Target, bacterial GDP-mannose pyrophosphatase: MSEGDILKREPIYQGKVIEVAVESVELPDGSQVELEMVRHPGGAAAVALDEQERVCLLRQFRHAARGWIWELPAGRLDPGETPLSTARRELAEEAGLQADDWIDLGSLYSSPGIFNEVIHLWLGRGLTELPHAHEHGEVIEIHWMPLSQALDWCDDGTIRDGKTLVGLYRAGAYLRSQAEMLSEDPGC

Starting design, a 67-residue minibinder: SSSEEEEAEVERKLAMLIEVIRASGLSPKKFNLKYVRKPLRAARGNPDAMARVVGEALHLIKRVAAQ

This is the structural model for those sequences.
């Protein structure tokens, strides 16, 4: 499939994190449109799961949401970082945790109609607390809860952040797939 | 890649996983091989998906072996 041809790009804003432009593009059907586009380096998030299947969630204040919301530890990719190293770094910085084992949970587009942000999701297991972990965590509350409770919050709308919803649901699907691969009765 | 080549890939991956199970000191009967094969088939022809499925199965084998 063609990615679409950019015929013209009119820069509007160059920030520290994002670029905003109006792009004239040719779509795969040959039509031409002008689109308001935001470019972003992307990000990564970590589902940190302990041995009791509790997950680490952050309660963070977000100006764009005008309130406190529930999120996975996450952040944007720094120059030269892989998505995995980003997830590892953000887990350490925001939750004070290190994980020994990482499972790739895939990725998502945040809002591809205007935004090229890709968020990469990782499941972290084998957790260890790091010394001096809460250097900048005072506006961020660290919470632990059973994954089942977190999933109930996804279902009832308490959790509204897209990457957090997808990460938690995919972690649940991973655990179910693992359980299905084991025989309960070898004769069946 | 042909449908025949994709099915051969699934069987090679399944055979490899069974060898890992045995090398870990486990009986293949501890695993529901139908449910191991199912995601391998879903991932056929897609290298990234195949790597994830195989990785998930290897993680499970390792965890069961450690019990």
């Amino acid at each position: 499939m063609s990615e679409g041809d950019i015929l013209k790009r009119e820069p509007i804003y160059q920030g520290k994190v994002i670029e905003v432009a109006v792009e004239s593009v040719e779509l795969p059907d040959g039509s031409q449109v002008e689109l308001e586009m935001v470019r972003h380096p992307g990000g990564a998030a970590a589902v940190a799961l302990d041995e009791q299947e509790r997950v680490c969630l952050l309660r963070q204040f977000r100006h764009a949401a005008r309130g406190w919301i529930w999120e996975l530890p996450a952040g944007r990719l720094d120059p030269g970082e892989t998505p995995l190293s980003t997830a590892r770094r953000e887990l350490a910085e925001e939750a004070g945790l290190q994980a020994d084992d990482w499972i790739d949970l895939g990725s998502l587009y945040s809002s591809p109609g205007i935004f090229n942000e890709v968020i990469h999701l990782w499941l972290g297991r084998g957790l260890t607390e790091l010394p001096h972990a809460h250097e900048h965590g005072e506006v961020i509350e660290i919470h632990w809860m059973p994954l089942s409770q977190a999933l109930d919050w996804c279902d009832d709308g308490t959790i509204r952040d897209g990457k957090t919803l997808v990460g938690l649901y995919r972690a649940g699907a991973y655990l179910r797939s693992q359980a299905e691969m084991l025989s309960e009765d070898p004769g069946c | 890649s042909s449908s025949e080549e994709e099915e051969a890939e699934v069987e090679r991956k399944l055979a490899m996983l069974i060898e890992v199970i045995r090398a870990s000191g486990l009986s293949p009967k501890k695993f529901n091989l139908k449910y191991v094969r199912k995601p391998l088939r879903a991932a056929r022809g897609n290298p990234d998906a195949m790597a994830r499925v195989v990785g998930e199965a290897l993680h499970l084998i390792k965890r069961v072996a450690a019990q």

The site on the target comprises a helix (Tyr174, Ser177, Gln178, Glu180, Met181), the loop after it (including Leu182 and Ser183) and nearby strand residues between Asp101 and Gly106. The binder meets it with a loop (Lys29 to Asn32) and its second and third helices. Residues numbered above 100 belong to the target, and all others to the binder.

All structures and binding effects described here are computed, and none has been measured. Each variant is compared with the baseline, the best design up to that point.

## Variant 1: Glu56His

Glu56, in the binder's third helix, rests against Tyr174 and hydrogen-bonds to Gln178 through its backbone. The calculation strongly favors histidine here, and the variant becomes the baseline.

His56 lies against both Ile103 and Tyr174 and hydrogen-bonds to the backbone of Asp104. Nearby, Arg52 gains contact with Leu105 and Gly106, while His59 loses its hydrogen bond to Asp101. The imidazole probably suits this spot because it combines a flat packing surface with a polar nitrogen, linking the target's helix and strand.

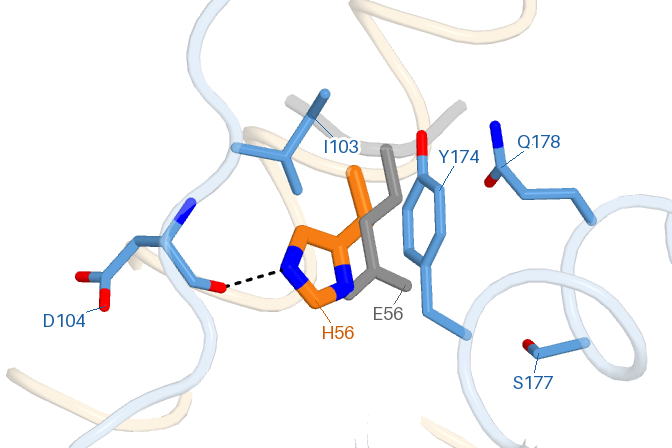
Glu56His with target Ile103, Asp104, Tyr174, Ser177 and Gln178; in close-ups the old side chain is gray, the new one orange and target residues blue. Here and below, any dashes link polar atoms that lie close in one sampled model; only those that persist from model to model count as bonds in the text.

## Variant 2: Pro39Lys

Pro39, in the second helix, only grazes Met181. Lysine is favored by the calculation and is carried forward.

Lys39 itself merely brushes Ser177, but Tyr35 now packs and hydrogen-bonds there, and Asn32 settles against Met181. Arg52 loses Leu105. The benefit may be indirect, since removing a proline can let a helix adopt a more regular shape.

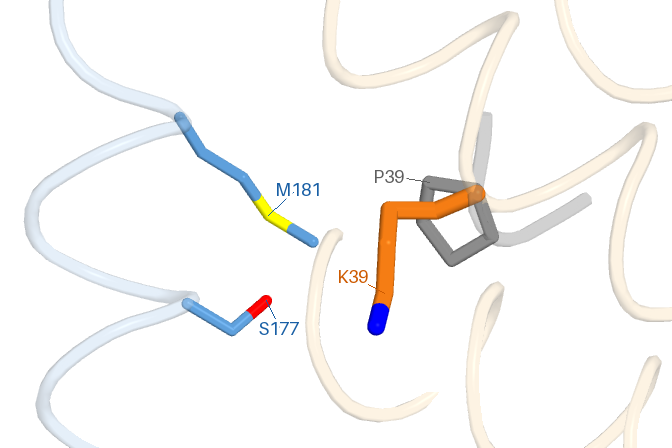
Pro39Lys beside target Ser177 and Met181.

## Variant 3: Lys62Gln

Lys62, in the third helix, forms a salt bridge with Asp101. The calculation is essentially indifferent to glutamine, so the baseline keeps lysine.

Gln62 makes no persistent contact with the target. The salt bridge apparently contributes little to predicted binding, as is common for ion pairs exposed to water.

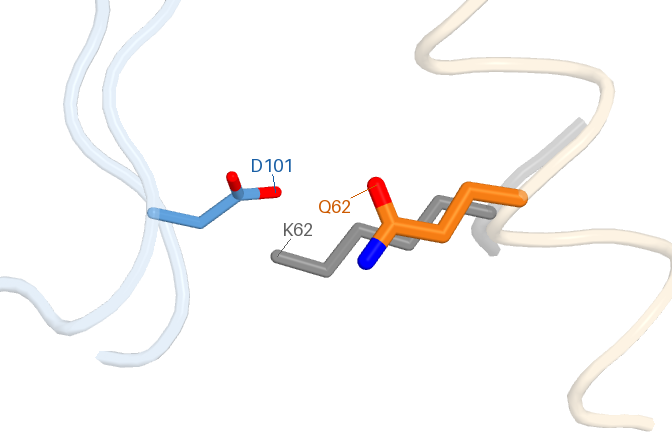
Lys62Gln near target Asp101.

## Variant 4: Phe31Ser

Phe31, in the binder's loop, packs against Leu182. Its replacement by serine is strongly disfavored by the calculation.

No reliable bound arrangement is obtained, so new contacts cannot be assigned. A small polar side chain presumably cannot replace the ring's hydrophobic surface, which may also help shape the loop.

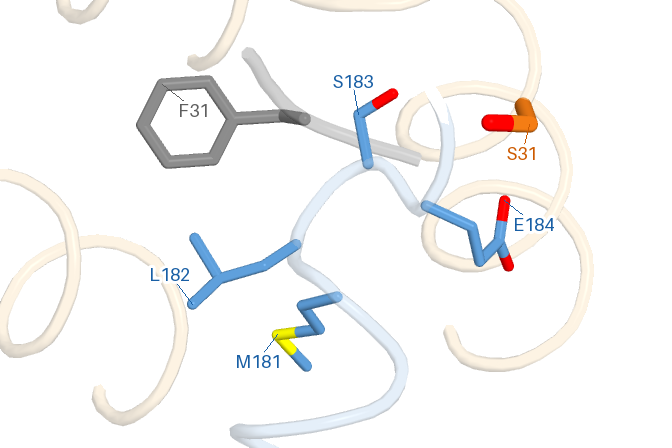
Phe31Ser, overlaid on the earlier design's pose, with target Met181 to Glu184.

## Variant 5: Lys29Ser

Loop residue Lys29 hydrogen-bonds to Ser183 through its backbone. Serine is neither favored nor disfavored, and the baseline stands.

Ser29 preserves that bond and adds one to the backbone of Pro186. The shared interaction needs no particular side chain, which may explain the tolerance; the added bond brings no evident benefit.

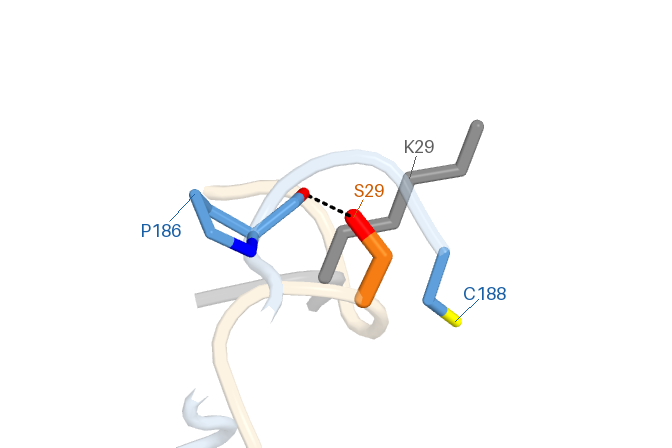
Lys29Ser with target Pro186 and Cys188.

## Variant 6: Asn32Trp

Asn32, also in the loop, hydrogen-bonds to the backbone of Glu180, pairs backbone to backbone with Met181 and packs against that residue. The calculation strongly disfavors tryptophan.

The variant cannot be placed on the target with confidence. Where the two main chains approach so closely, there is probably too little room for an indole.

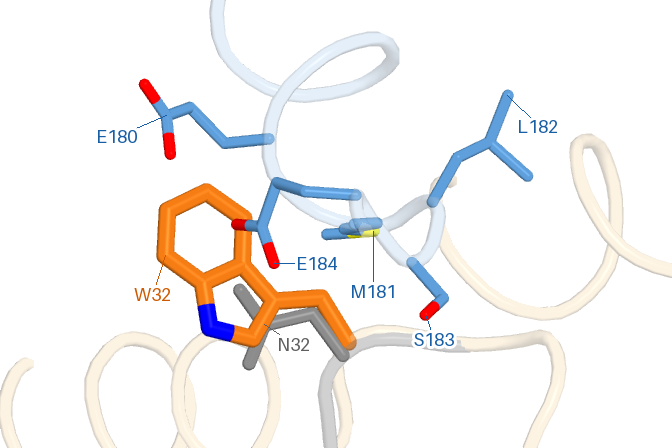
Asn32Trp, superimposed on the earlier design's pose, with target Glu180 to Glu184.

## Variant 7: Tyr35Glu

Tyr35, in the second helix, hydrogen-bonds to Ser177 and lies across Ser177, Glu180 and Met181. Glutamate is favored by the calculation and enters the baseline.

Glu35 touches only Glu180, a like charge, so its own contacts do not explain the gain. Lys39, however, now packs against Ser177 and Met181 and forms a salt bridge with Glu180. Removing the ring may make room for the lysine, and a carboxylate one helical turn away could help orient it.

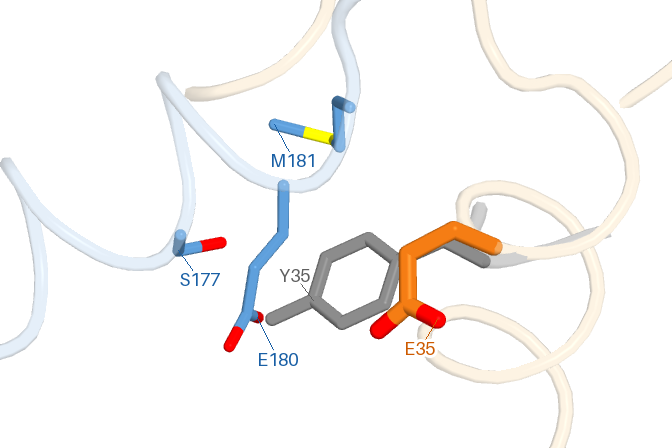
Tyr35Glu facing target Ser177, Glu180 and Met181.

## Variant 8: Lys39Glu

Lys39 now contacts Ser177 and Met181 and pairs with Glu180. Reversing its charge is disfavored by the calculation.

Glu39 still touches Met181 and hydrogen-bonds to Ser177, but the salt bridge gives way to a close approach of like charges. With Glu35 also nearby, the cluster of carboxylates is probably repulsive.

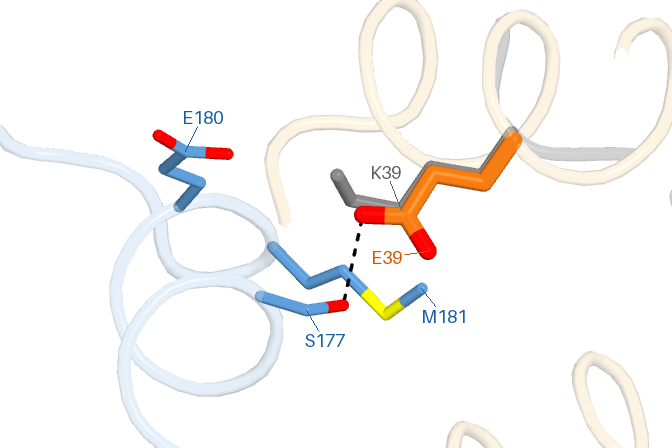
Lys39Glu against target Ser177, Glu180 and Met181.

## Variant 9: His56Ser

His56 packs against Ile103 and Tyr174, bonds to the Asp104 backbone and uses its own backbone to bond to Gln178. The calculation disfavors serine at this position.

Ser56 keeps the backbone bond and adds a side-chain bond to Gln178, but the other contacts disappear, and Arg52 loses Asp104 and Gly106. Like the original glutamate, serine fails to engage the strand, suggesting that this connection is what distinguishes histidine.

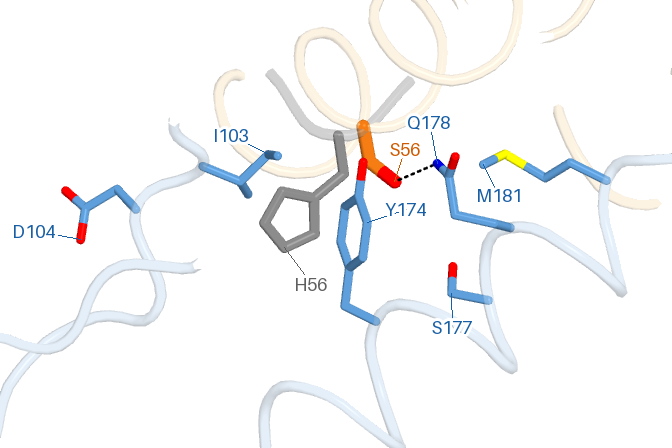
His56Ser among target Ile103, Asp104, Tyr174, Ser177, Gln178 and Met181.

## Variant 10: Glu35His

Glu35 lies against Glu180 despite their shared charge. Histidine in its place is disfavored by the calculation.

His35 hydrogen-bonds to Glu180 and packs against both it and Met181, yet Lys39 loses its salt bridge and its packing on Ser177. Both ring side chains tried here thus make more direct contacts than glutamate and fare worse, possibly because they compete with Lys39 for the same surface.

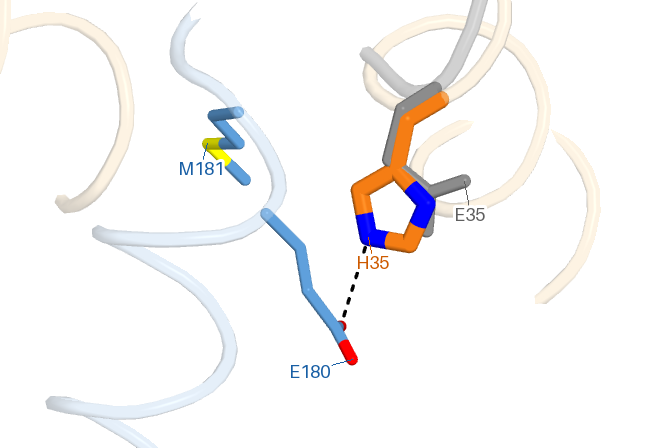
Glu35His next to target Glu180 and Met181.

## Variant 11: Phe31Arg

In the current baseline, Phe31 packs against Leu182 and bonds to Ser183 through its backbone. Arginine is strongly disfavored.

As with serine, no dependable pose emerges. Size alone is apparently insufficient, and a flexible, charged side chain is probably a poor partner for leucine.

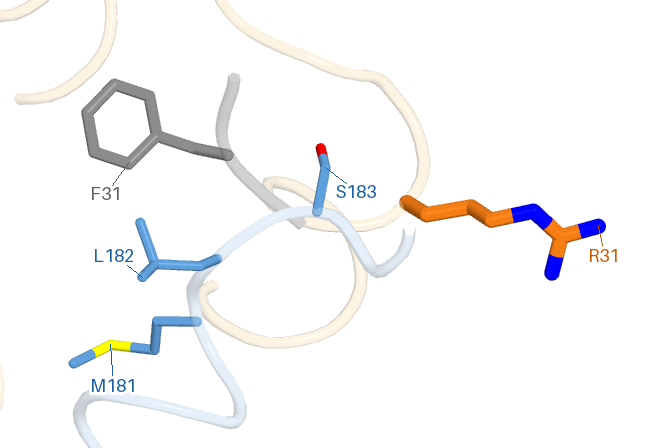
Phe31Arg, overlaid on the earlier design's pose, with target Met181, Leu182 and Ser183.

## Variant 12: Arg52Phe

Arg52, in the third helix, lies along the target strand at Asp104 and Gly106. The calculation disfavors the substitution to phenylalanine.

Phe52 touches the same residues. Ala57 gains contact with Met181 and His59 regains its bond to Asp101, but His56 loses Ile103. That loss may account for the result, although a positive charge may also suit the acidic Asp104 better than a nonpolar ring does.

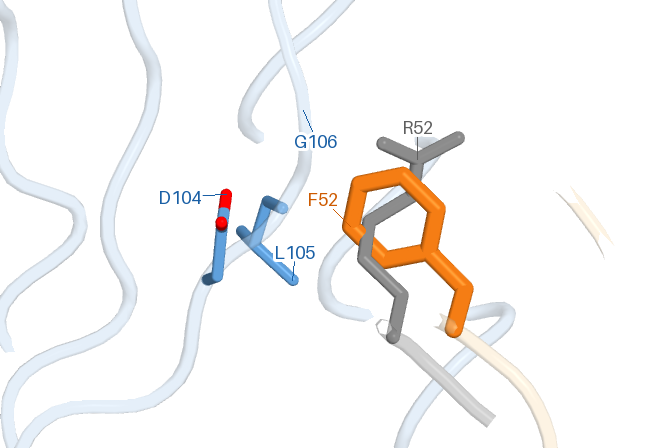
Arg52Phe over target Asp104, Leu105 and Gly106.

## Variant 13: Leu60Asn

Leu60, in the third helix, nestles against Gln178, Met181 and Leu182. Asparagine, similar in size but polar, is disfavored by the calculation.

Asn60 stays against Gln178 and hydrogen-bonds to its backbone, but no longer packs on Met181 or Leu182. Asn32 also loses its packing on Met181, while Ala57 gains some. The new bond seems a poor exchange for hydrophobic contact.

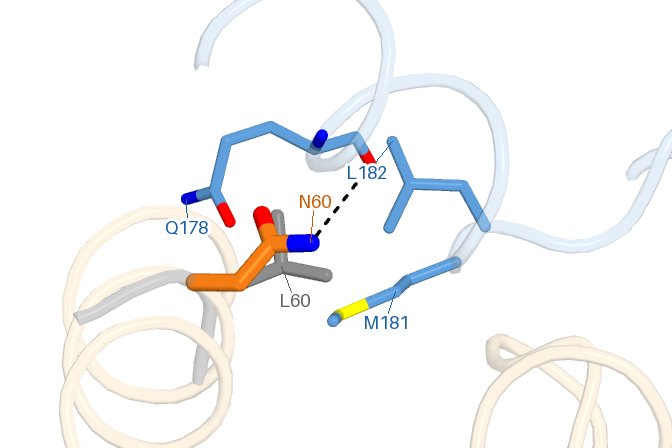
Leu60Asn with target Gln178, Met181 and Leu182.

## Variant 14: Lys39Tyr

Lys39 combines packing on Ser177 and Met181 with its salt bridge to Glu180. With tyrosine, the calculation shows no clear preference, and lysine is retained.

Tyr39 covers all three residues and hydrogen-bonds to Glu180. A positive charge therefore appears optional: a long side chain that packs here and can donate a hydrogen bond may suffice.

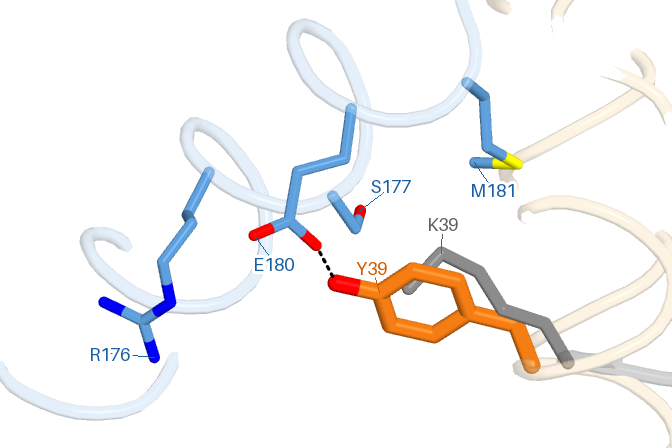
Lys39Tyr beside target Arg176, Ser177, Glu180 and Met181.

## Variant 15: Phe31Val

This substitution shortens Phe31, the loop's packing partner for Leu182, while keeping it nonpolar. Valine is disfavored by the calculation, though less severely than serine or arginine.

Val31 loses Leu182 and only skims Met181 and Ser183, while Glu35 gains contact with Met181. Taken together, the substitutions here suggest that hydrophobicity helps preserve the pose and that a larger side chain is needed to reach Leu182.

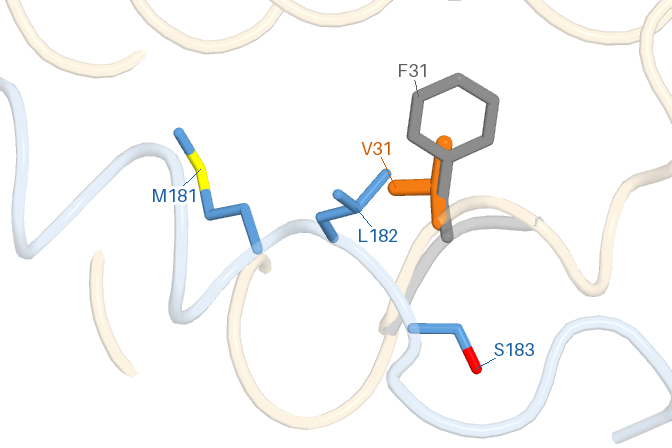
Phe31Val near target Met181, Leu182 and Ser183.

## Variant 16: Ala57Tyr

Ala57, in the third helix, makes only marginal contact with Met181. The calculation strongly disfavors enlarging it to tyrosine.

The resulting complex is too uncertain for its contacts to be interpreted. Slight contact need not mean free space: the ring may crowd Met181 or disturb the packing of the binder's own helices.

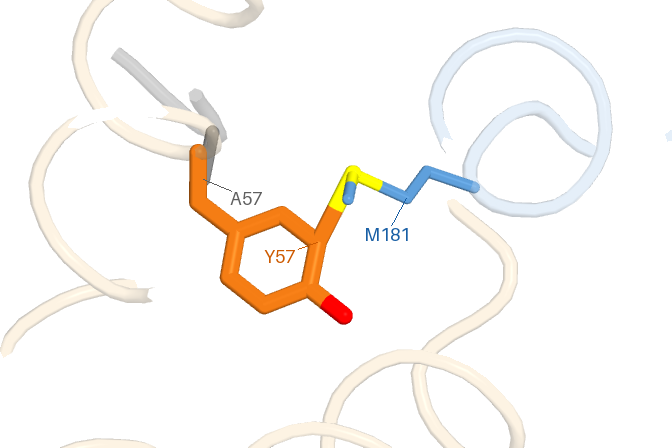
Ala57Tyr with target Met181.

## Variant 17: Asn32Tyr

Asn32 packs against Met181, and their backbones share a hydrogen bond. Tyrosine is strongly disfavored by the calculation.

As with tryptophan, no trustworthy pose is found. Bulky aromatics probably obstruct the close approach of the two main chains, although smaller replacements remain untested.

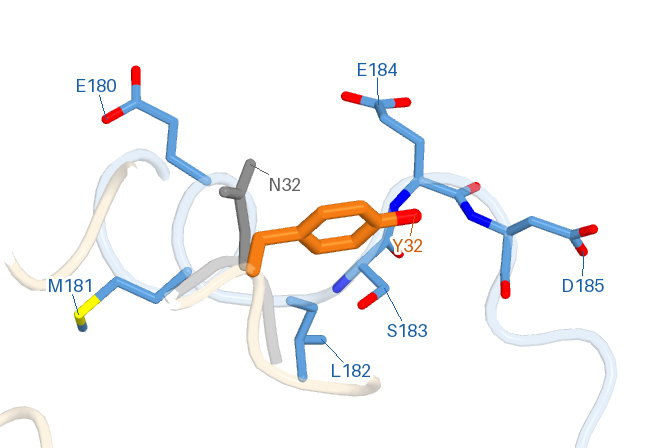
Asn32Tyr, superimposed on the earlier design's pose, with target Glu180 to Asp185.

## Final design and preferences of the site

The best design overall is variant 7, which carries Tyr35Glu, Pro39Lys and Glu56His: SSSEEEEAEVERKLAMLIEVIRASGLSPKKFNLKEVRKKLRAARGNPDAMARVVGHALHLIKRVAAQ

The calculation strongly favors it over the starting design, and its interface is predicted with confidence.

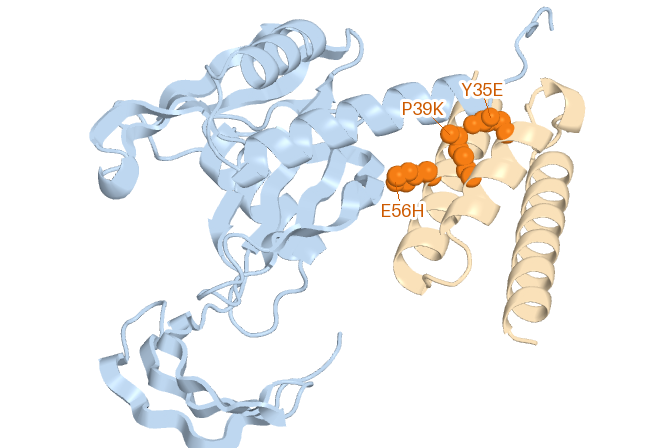
The final complex, with the target pale blue, the binder pale orange and side chains that differ from the start as orange spheres.

The predictions favor a binder that surrounds target Met181 and Leu182 with nonpolar groups, notably a large hydrophobic side chain at position 31 and leucine at 60, with Val36 alongside. The loop from 29 to 32 lies close enough for backbone hydrogen bonds to Met181 and Ser183. Histidine is preferred at 56, where it packs on Ile103 and Tyr174 and bonds to the Asp104 backbone, and arginine is preferred to phenylalanine at 52. Near Glu180, a long hydrogen-bond donor such as lysine or tyrosine suits 39, and glutamate is the best residue tried at 35, probably because it lets Lys39 engage. Positions 29 and 62 tolerate the neutral polar replacements tested.

The changes predicted to weaken binding most are bulky aromatics at 32 or 57 and polar or charged residues at 31. The predictions also argue against proline or an acid at 39, rings at 35 beside Lys39, and trading packing at 56 or 60 for an extra hydrogen bond.